User: The target is a DUF6438 domain-containing protein from Marivirga.

Target sequence: MNIMKYNFYSFALVLLFLMSCKTSSSSTSAQKAEEIFSLNTTSCMGPCPVFELSLYGDKSLVFNGKENTEVSGKHEVVLTDEQFEALLGIIESADWLSLDNEYKTNMMDLPTQKFTYNRKGISKNVSRYGAGPESIANMSDTILTFVQEQVFNK

Starting minibinder sequence: MYVDILIDGKIYKAIPIILNPYKDLVYLKYYKDGEKKPRAIPIKAKNKKIEKGIYKFKPKGKERKIKILN

Reply: All structures and outcomes here come from computational prediction, not from an assay.

User: The binder's Pro59, in strand 5, rests against the target's Met45. What would you expect P59V to do to binding strength, if anything?

Reply: Probably strengthen it greatly, so this mutant becomes the parent sequence. Val59 touches the target's Gly46 as well as Met45. The binder's Phe57 moves from Met45 to Gly46 and Pro47, and its Lys58 gives up a backbone hydrogen bond to Met45. Valine suits a strand better than proline and may let this one settle against the target loop.

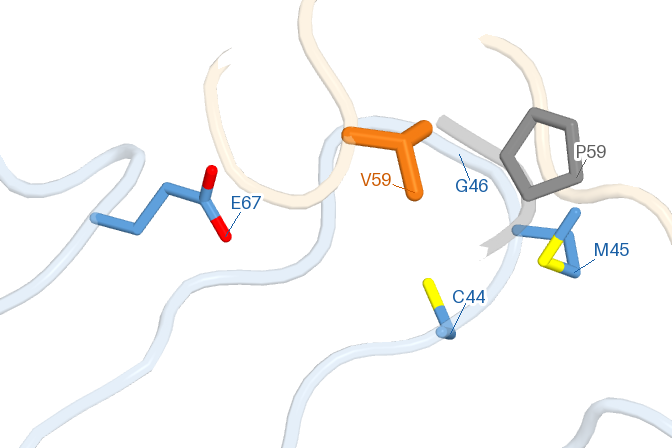
P59V near target Met45 and Gly46, the old binder overlaid on the new pose, with the old side chain gray, the new one orange and target residues blue. Here and below, any dashes link polar atoms that lie close in one sampled model; some don't hold up in repeat predictions, and the text doesn't count them.

User: In binder strand 4, Ala40 contacts the target's Met107 and Leu110 and forms a backbone hydrogen bond with Met108. Predict the consequence of A40I for target engagement.

Reply: Probably much weaker engagement, so the parent stays. No reliable pose emerges. With the two backbones so close, there may be too little room for a branched side chain.

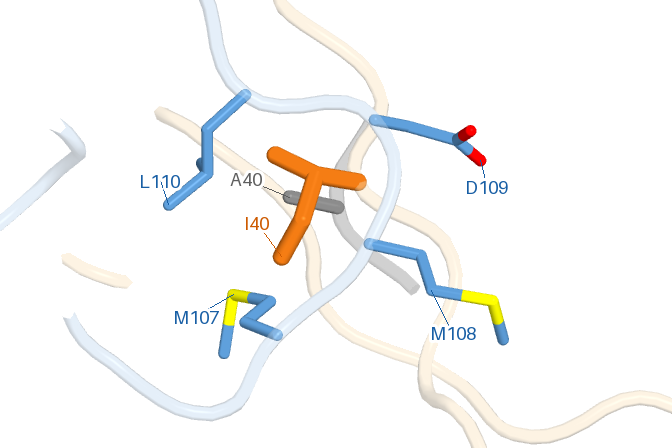
A40I overlaid on the parent's pose, beside target Met107, Met108 and Leu110.

User: Lys23, in a binder loop, makes a salt bridge and a backbone hydrogen bond with the target's Asp141, and a hydrogen bond with Thr145. Is K23V expected to enhance or reduce affinity?

Reply: It is expected to reduce it sharply and is dropped. Val23 still touches Asp141 but makes none of those polar bonds. The binder's Asn20 picks up a hydrogen bond to Asp141, which apparently cannot replace a positive charge beside this acidic helix residue.

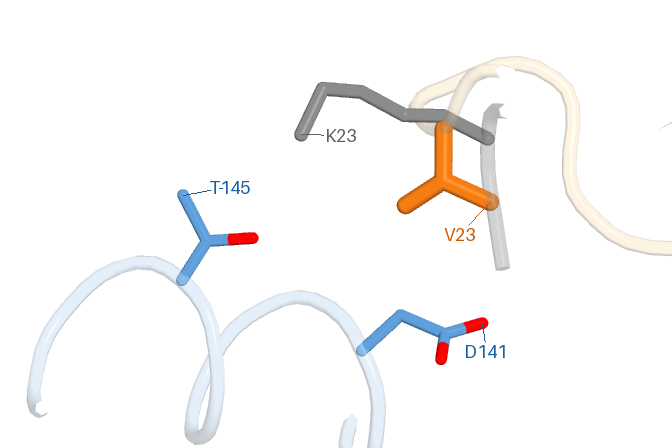
K23V with target Asp141 and Thr145.

User: A40E puts an acid in place of the alanine lying against the target's Met107 and Leu110. How does this mutant bind compared with the parent?

Reply: It is predicted to bind far more weakly, with no dependable pose, and is discarded. Glutamate would probably crowd the site and bury a charge among hydrophobic side chains.

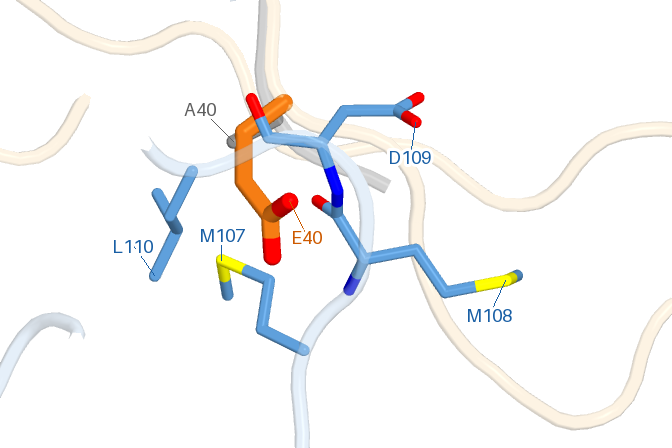
A40E overlaid on the parent's pose, near target Met107, Asp109 and Leu110.

User: What would you expect an aromatic ring at the same position, A40F, to do to binding strength?

Reply: Probably weaken it greatly, so alanine remains. Again the complex cannot be modelled with confidence. Phenylalanine matches the hydrophobic surroundings, which suggests that the obstacle is size.

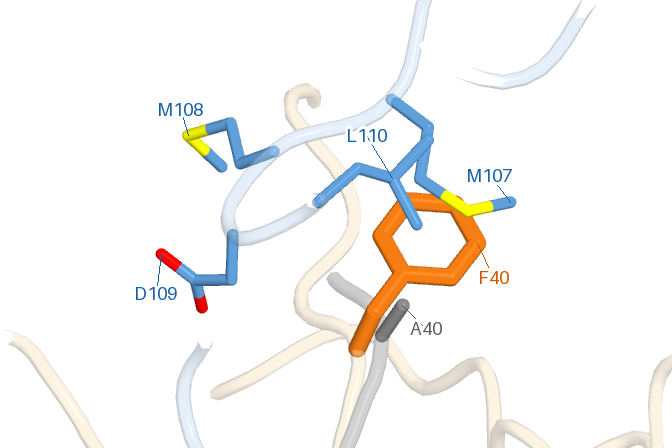
A40F overlaid on the parent's pose, beside target Met107 and Leu110.

User: The binder's Pro38, in the loop before strand 4, leans on the target's Met107 and hydrogen-bonds backbone to backbone with Met108. Predict the consequence of P38V for engagement.

Reply: Probably much weaker engagement, and the mutation is left behind. The binder takes a different pose in which Val38 only grazes the target's Thr142 and Thr145. Proline's rigidity may hold the backbone in shape for pairing with Met108.

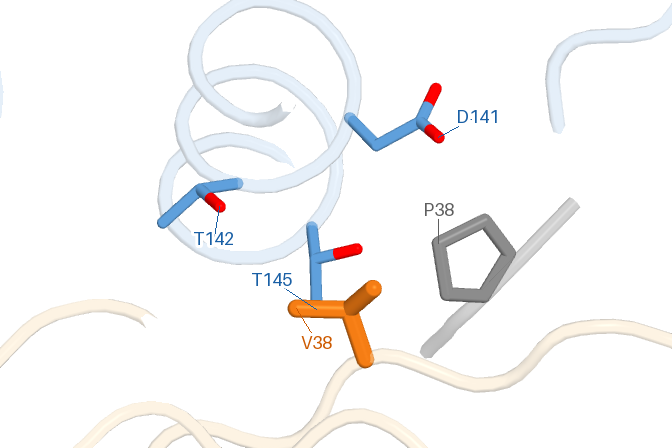
P38V with target Asp141, Thr142 and Thr145, the old binder overlaid on the new pose.

User: Phe57, in binder strand 5, lies against the target's Gly46 and Pro47. Is F57N expected to enhance or reduce affinity?

Reply: It is expected to enhance it, and joins Val59 in the parent sequence. Asn57 keeps the Gly46 contact and hydrogen-bonds to the backbone of the target's Met45, while the binder's Pro42 regains contact with Met45. An exposed loop backbone offers polar partners, which may suit a small amide better than a ring.

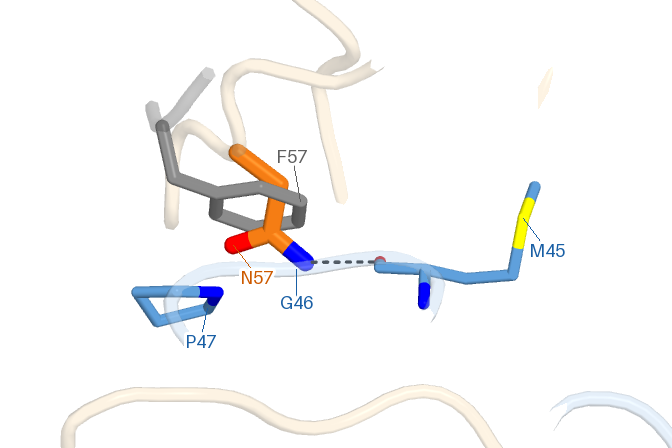
F57N with target Met45, Gly46 and Pro47.

User: In this parent, Ala40 still sits against the target's Met107, Met108 and Leu110. How does the A40I mutant compare on this background?

Reply: It is predicted to bind about as well as the parent and is not adopted. The pose changes, however, putting Ile40 against the target's Asp141 and Thr142. The tie therefore gives no evidence that isoleucine fits the alanine's original site.

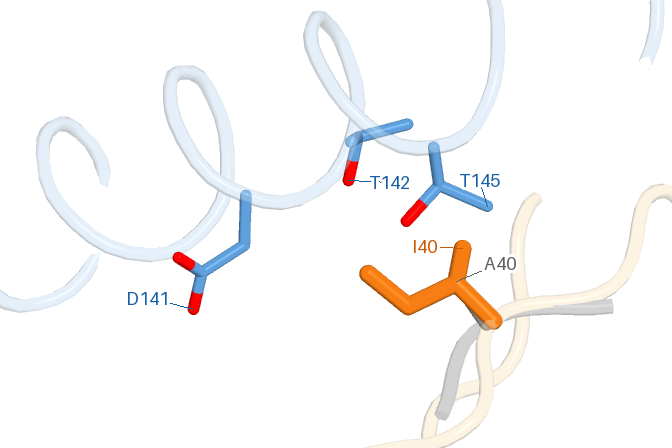
A40I with target Asp141 and Thr142, the old binder overlaid on the new pose.

User: Arg39, in binder strand 4, contacts the target's Met108 and forms a salt bridge with Asp109. What would you expect R39L to do to binding strength?

Reply: Probably weaken it, so arginine stays. Leu39 preserves the Met108 contact but cannot pair with Asp109. The missing salt bridge is the likely cost.

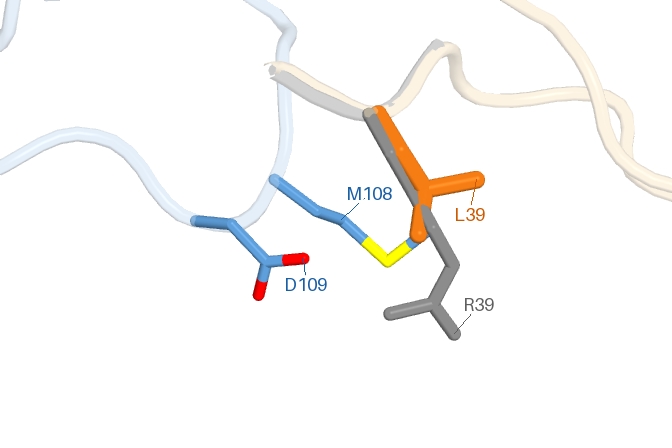
R39L with target Met108 and Asp109.

User: The binder's loop residue Tyr22 touches the target's Pro49 and Asp141 and hydrogen-bonds to Ser140. Predict the consequence of Y22F for engagement.

Reply: Probably little change, and the parent stands. Phe22 loses the hydrogen bond but touches the target's Thr41, Pro49, Phe51, Ser140, Asp141 and Leu144. The hydroxyl seems dispensable, and the broader packing brings no clear gain.

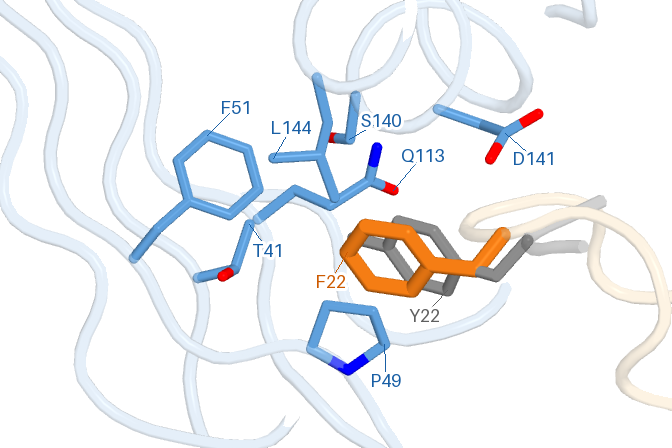
Y22F with target Thr41, Pro49, Phe51, Ser140, Asp141 and Leu144.

User: R39K swaps the arginine that meets the target's Met108 and Asp109 for another basic residue. Is it expected to enhance or reduce affinity?

Reply: It is expected to reduce it greatly and is not kept. Lys39 only brushes the target's Met107, Met108 and Asp109, with no salt bridge. Positive charge alone seems insufficient, and arginine's reach and broad guanidinium group may matter. Leucine at least holds on to Met108, which could explain its milder predicted loss.

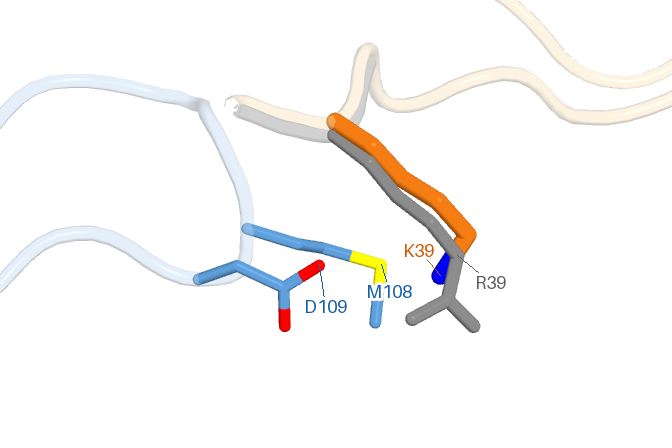
R39K with target Met108 and Asp109.

User: A40R places a long, basic side chain where the alanine meets the target's Met107 and Leu110. How does this mutant bind compared with the parent?

Reply: It is predicted to bind far more weakly, without a credible pose, so Ala40 stays. Every larger residue tried here either loses the pose or changes it, whatever its charge, pointing to a lack of space.

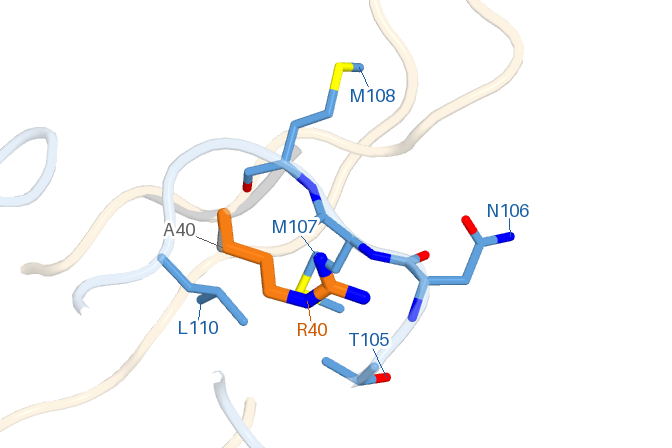
A40R overlaid on the parent's pose, near target Met107, Met108 and Leu110.

User: Pro42, in binder strand 4, lies along the target loop from Cys44 to Pro47. What would you expect P42Y to do to binding strength?

Reply: Probably nothing much, and it is not carried forward. Tyr42 touches the target's Cys44, Met45, Cys48, Leu110 and Pro111 and adds a backbone hydrogen bond with Met45. Meanwhile the binder's Ile17, Leu19 and Tyr27 lose contacts with Met107, Leu110 and Pro111, respectively, so gains and losses may cancel.

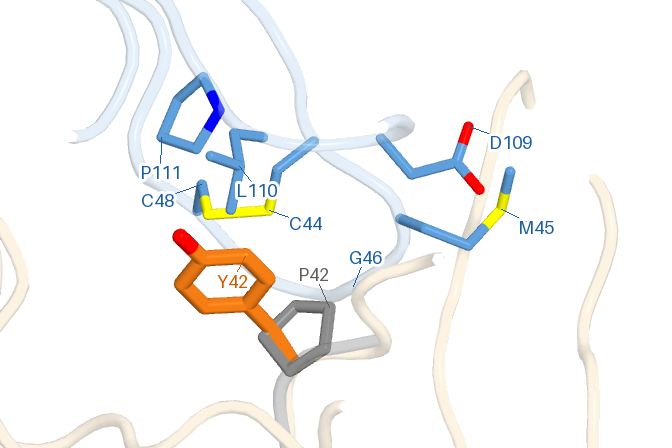
P42Y with target Cys44, Met45, Cys48, Leu110 and Pro111.

User: Arg64, in binder strand 6, only skims the target's Met45. Predict the consequence of R64Y for engagement.

Reply: Probably no real change, so the parent is retained. Tyr64 rests on Met45 and hydrogen-bonds to its backbone. These contacts do not explain the lack of gain, though the position may simply be too peripheral.

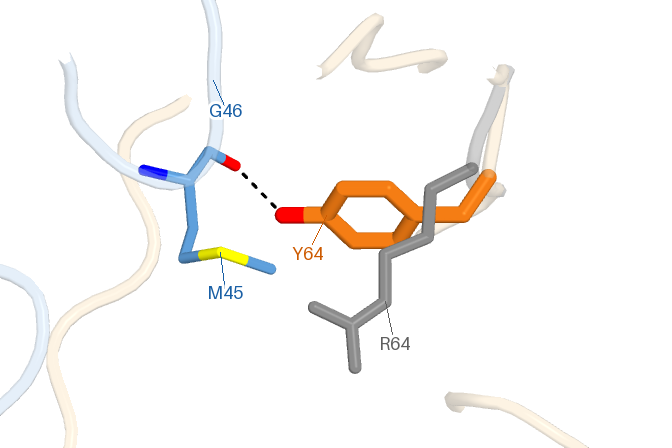
R64Y with target Met45 and Gly46.

User: Y22H replaces the tyrosine that contacts the target's Pro49, Ser140 and Asp141. Is it expected to enhance or reduce affinity?

Reply: It is expected to do neither and is set aside. His22 touches only Asp141. That it keeps pace with fewer contacts suggests that the tyrosine's interactions contribute little overall.

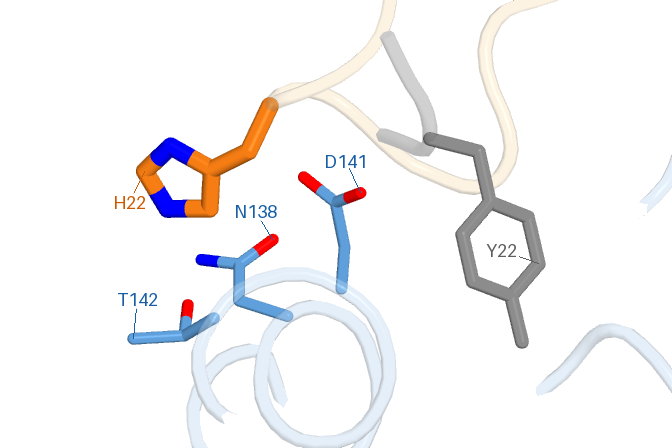
Y22H with target Asn138, Asp141 and Thr142, the old binder overlaid on the new pose.

User: P42R puts a charged residue in place of the proline along the target's Cys44 to Pro47. How does this mutant compare with the parent?

Reply: It is predicted to bind far more weakly and is dropped. Arg42 touches the target's Cys44, Pro47 and Cys48 and makes the same backbone bond to Met45 as tyrosine. But the binder's Leu25 loses Pro47 and Cys48, and its Tyr22 loses Pro49. Since tyrosine is tolerated, charge against this largely nonpolar loop is a likelier problem than bulk.

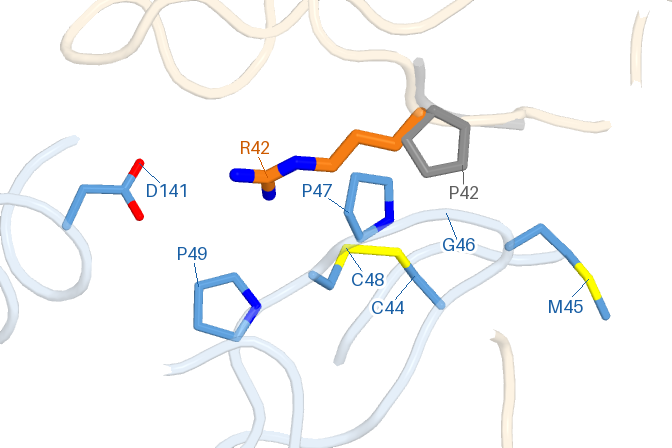
P42R with target Cys44, Met45, Pro47, Cys48 and Pro49.

User: Asn20, in a binder loop, hydrogen-bonds to the target's Arg128. What would you expect N20E to do to binding strength?

Reply: Probably very little, so asparagine stays. Glu20 forms a salt bridge with Arg128, while the binder's Leu25 loses the target's Cys48. Trading one polar interaction for another may yield little once the cost of shedding water is paid.

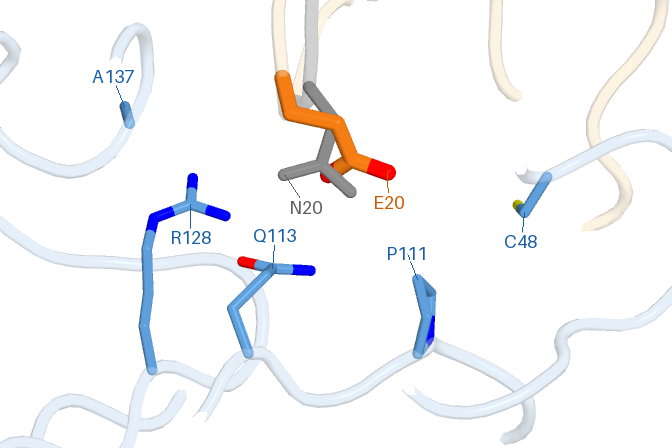
N20E with target Cys48, Arg128 and Ala137.

User: Y22P exchanges the tyrosine beside the target's Pro49, Ser140 and Asp141 for proline. Predict the consequence for engagement.

Reply: Probably stronger engagement, making this mutant the parent sequence. Pro22 nestles against the target's Cys48 and Pro49. The binder's Leu19 gains contact with Gly130, its Asn20 hydrogen-bonds to Asn138, and its Arg64 settles onto Met45. As the three aromatic residues perform alike, the benefit may come from proline stiffening the loop and positioning its neighbors.

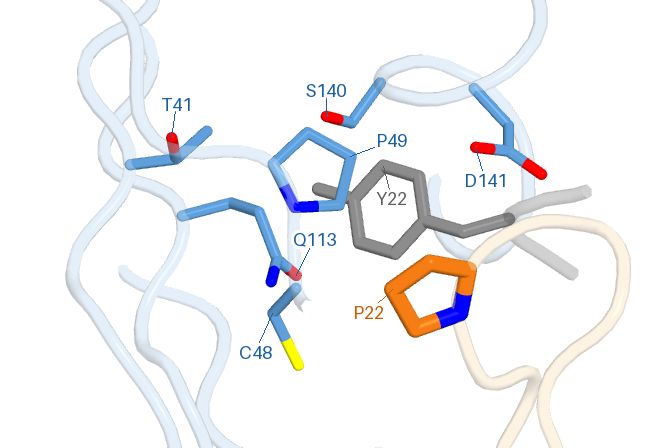
Y22P with target Cys48, Pro49, Ser140 and Asp141.

User: In that binder loop, Leu19 contacts the target's Thr105, Leu110 and Gly130, and its backbone hydrogen-bonds to Arg128. Is L19F expected to enhance or reduce affinity?

Reply: It is expected to reduce it, so leucine remains. Phe19 keeps those contacts and adds the target's Met107, but the binder's Pro22 loses Cys48 and its Arg64 loses Met45. The larger ring may nudge the binder away from that target loop.

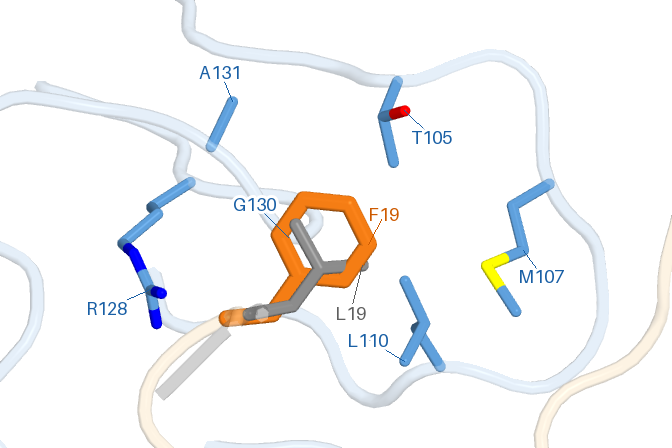
L19F with target Thr105, Met107, Leu110, Arg128 and Gly130.

User: Which design comes out best, and what does this target want from a binder?

Reply: The best is Y22P/F57N/P59V, with a confidently modelled interface and much stronger predicted binding than the starting design.

Final sequence: MYVDILIDGKIYKAIPIILNPPKDLVYLKYYKDGEKKPRAIPIKAKNKKIEKGIYKNKVKGKERKIKILN

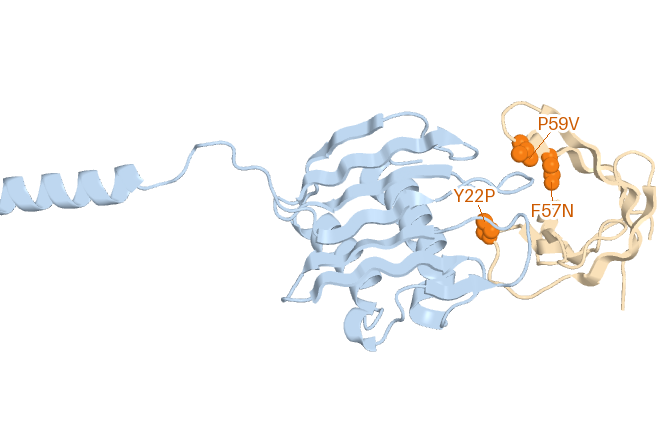
The final complex, with the target pale blue, the binder pale orange and the side chains that differ from the start as orange spheres.

The predictions favor close backbone pairing with the target's Met108, supported by binder positions 38 to 40: a rigid proline, an arginine that reaches the target's Asp109, and a small alanine against its Leu110.

Along the target loop from Cys44 to Pro49, they favor valine at binder position 59, a hydrogen-bonding asparagine at 57, proline at 22 and an uncharged residue at 42. They also prefer lysine at binder position 23, facing the target's Asp141, and leucine at 19, against its Thr105, Leu110 and Gly130. The substitutions tried at binder positions 20 and 64 make little difference.

They argue against enlarging the binder's Ala40 or Leu19, swapping Pro38 or Lys23 for valine, placing arginine at 42, and replacing Arg39, even with lysine. Extra contacts at one residue are a poor guide, especially when they come at the expense of contacts elsewhere.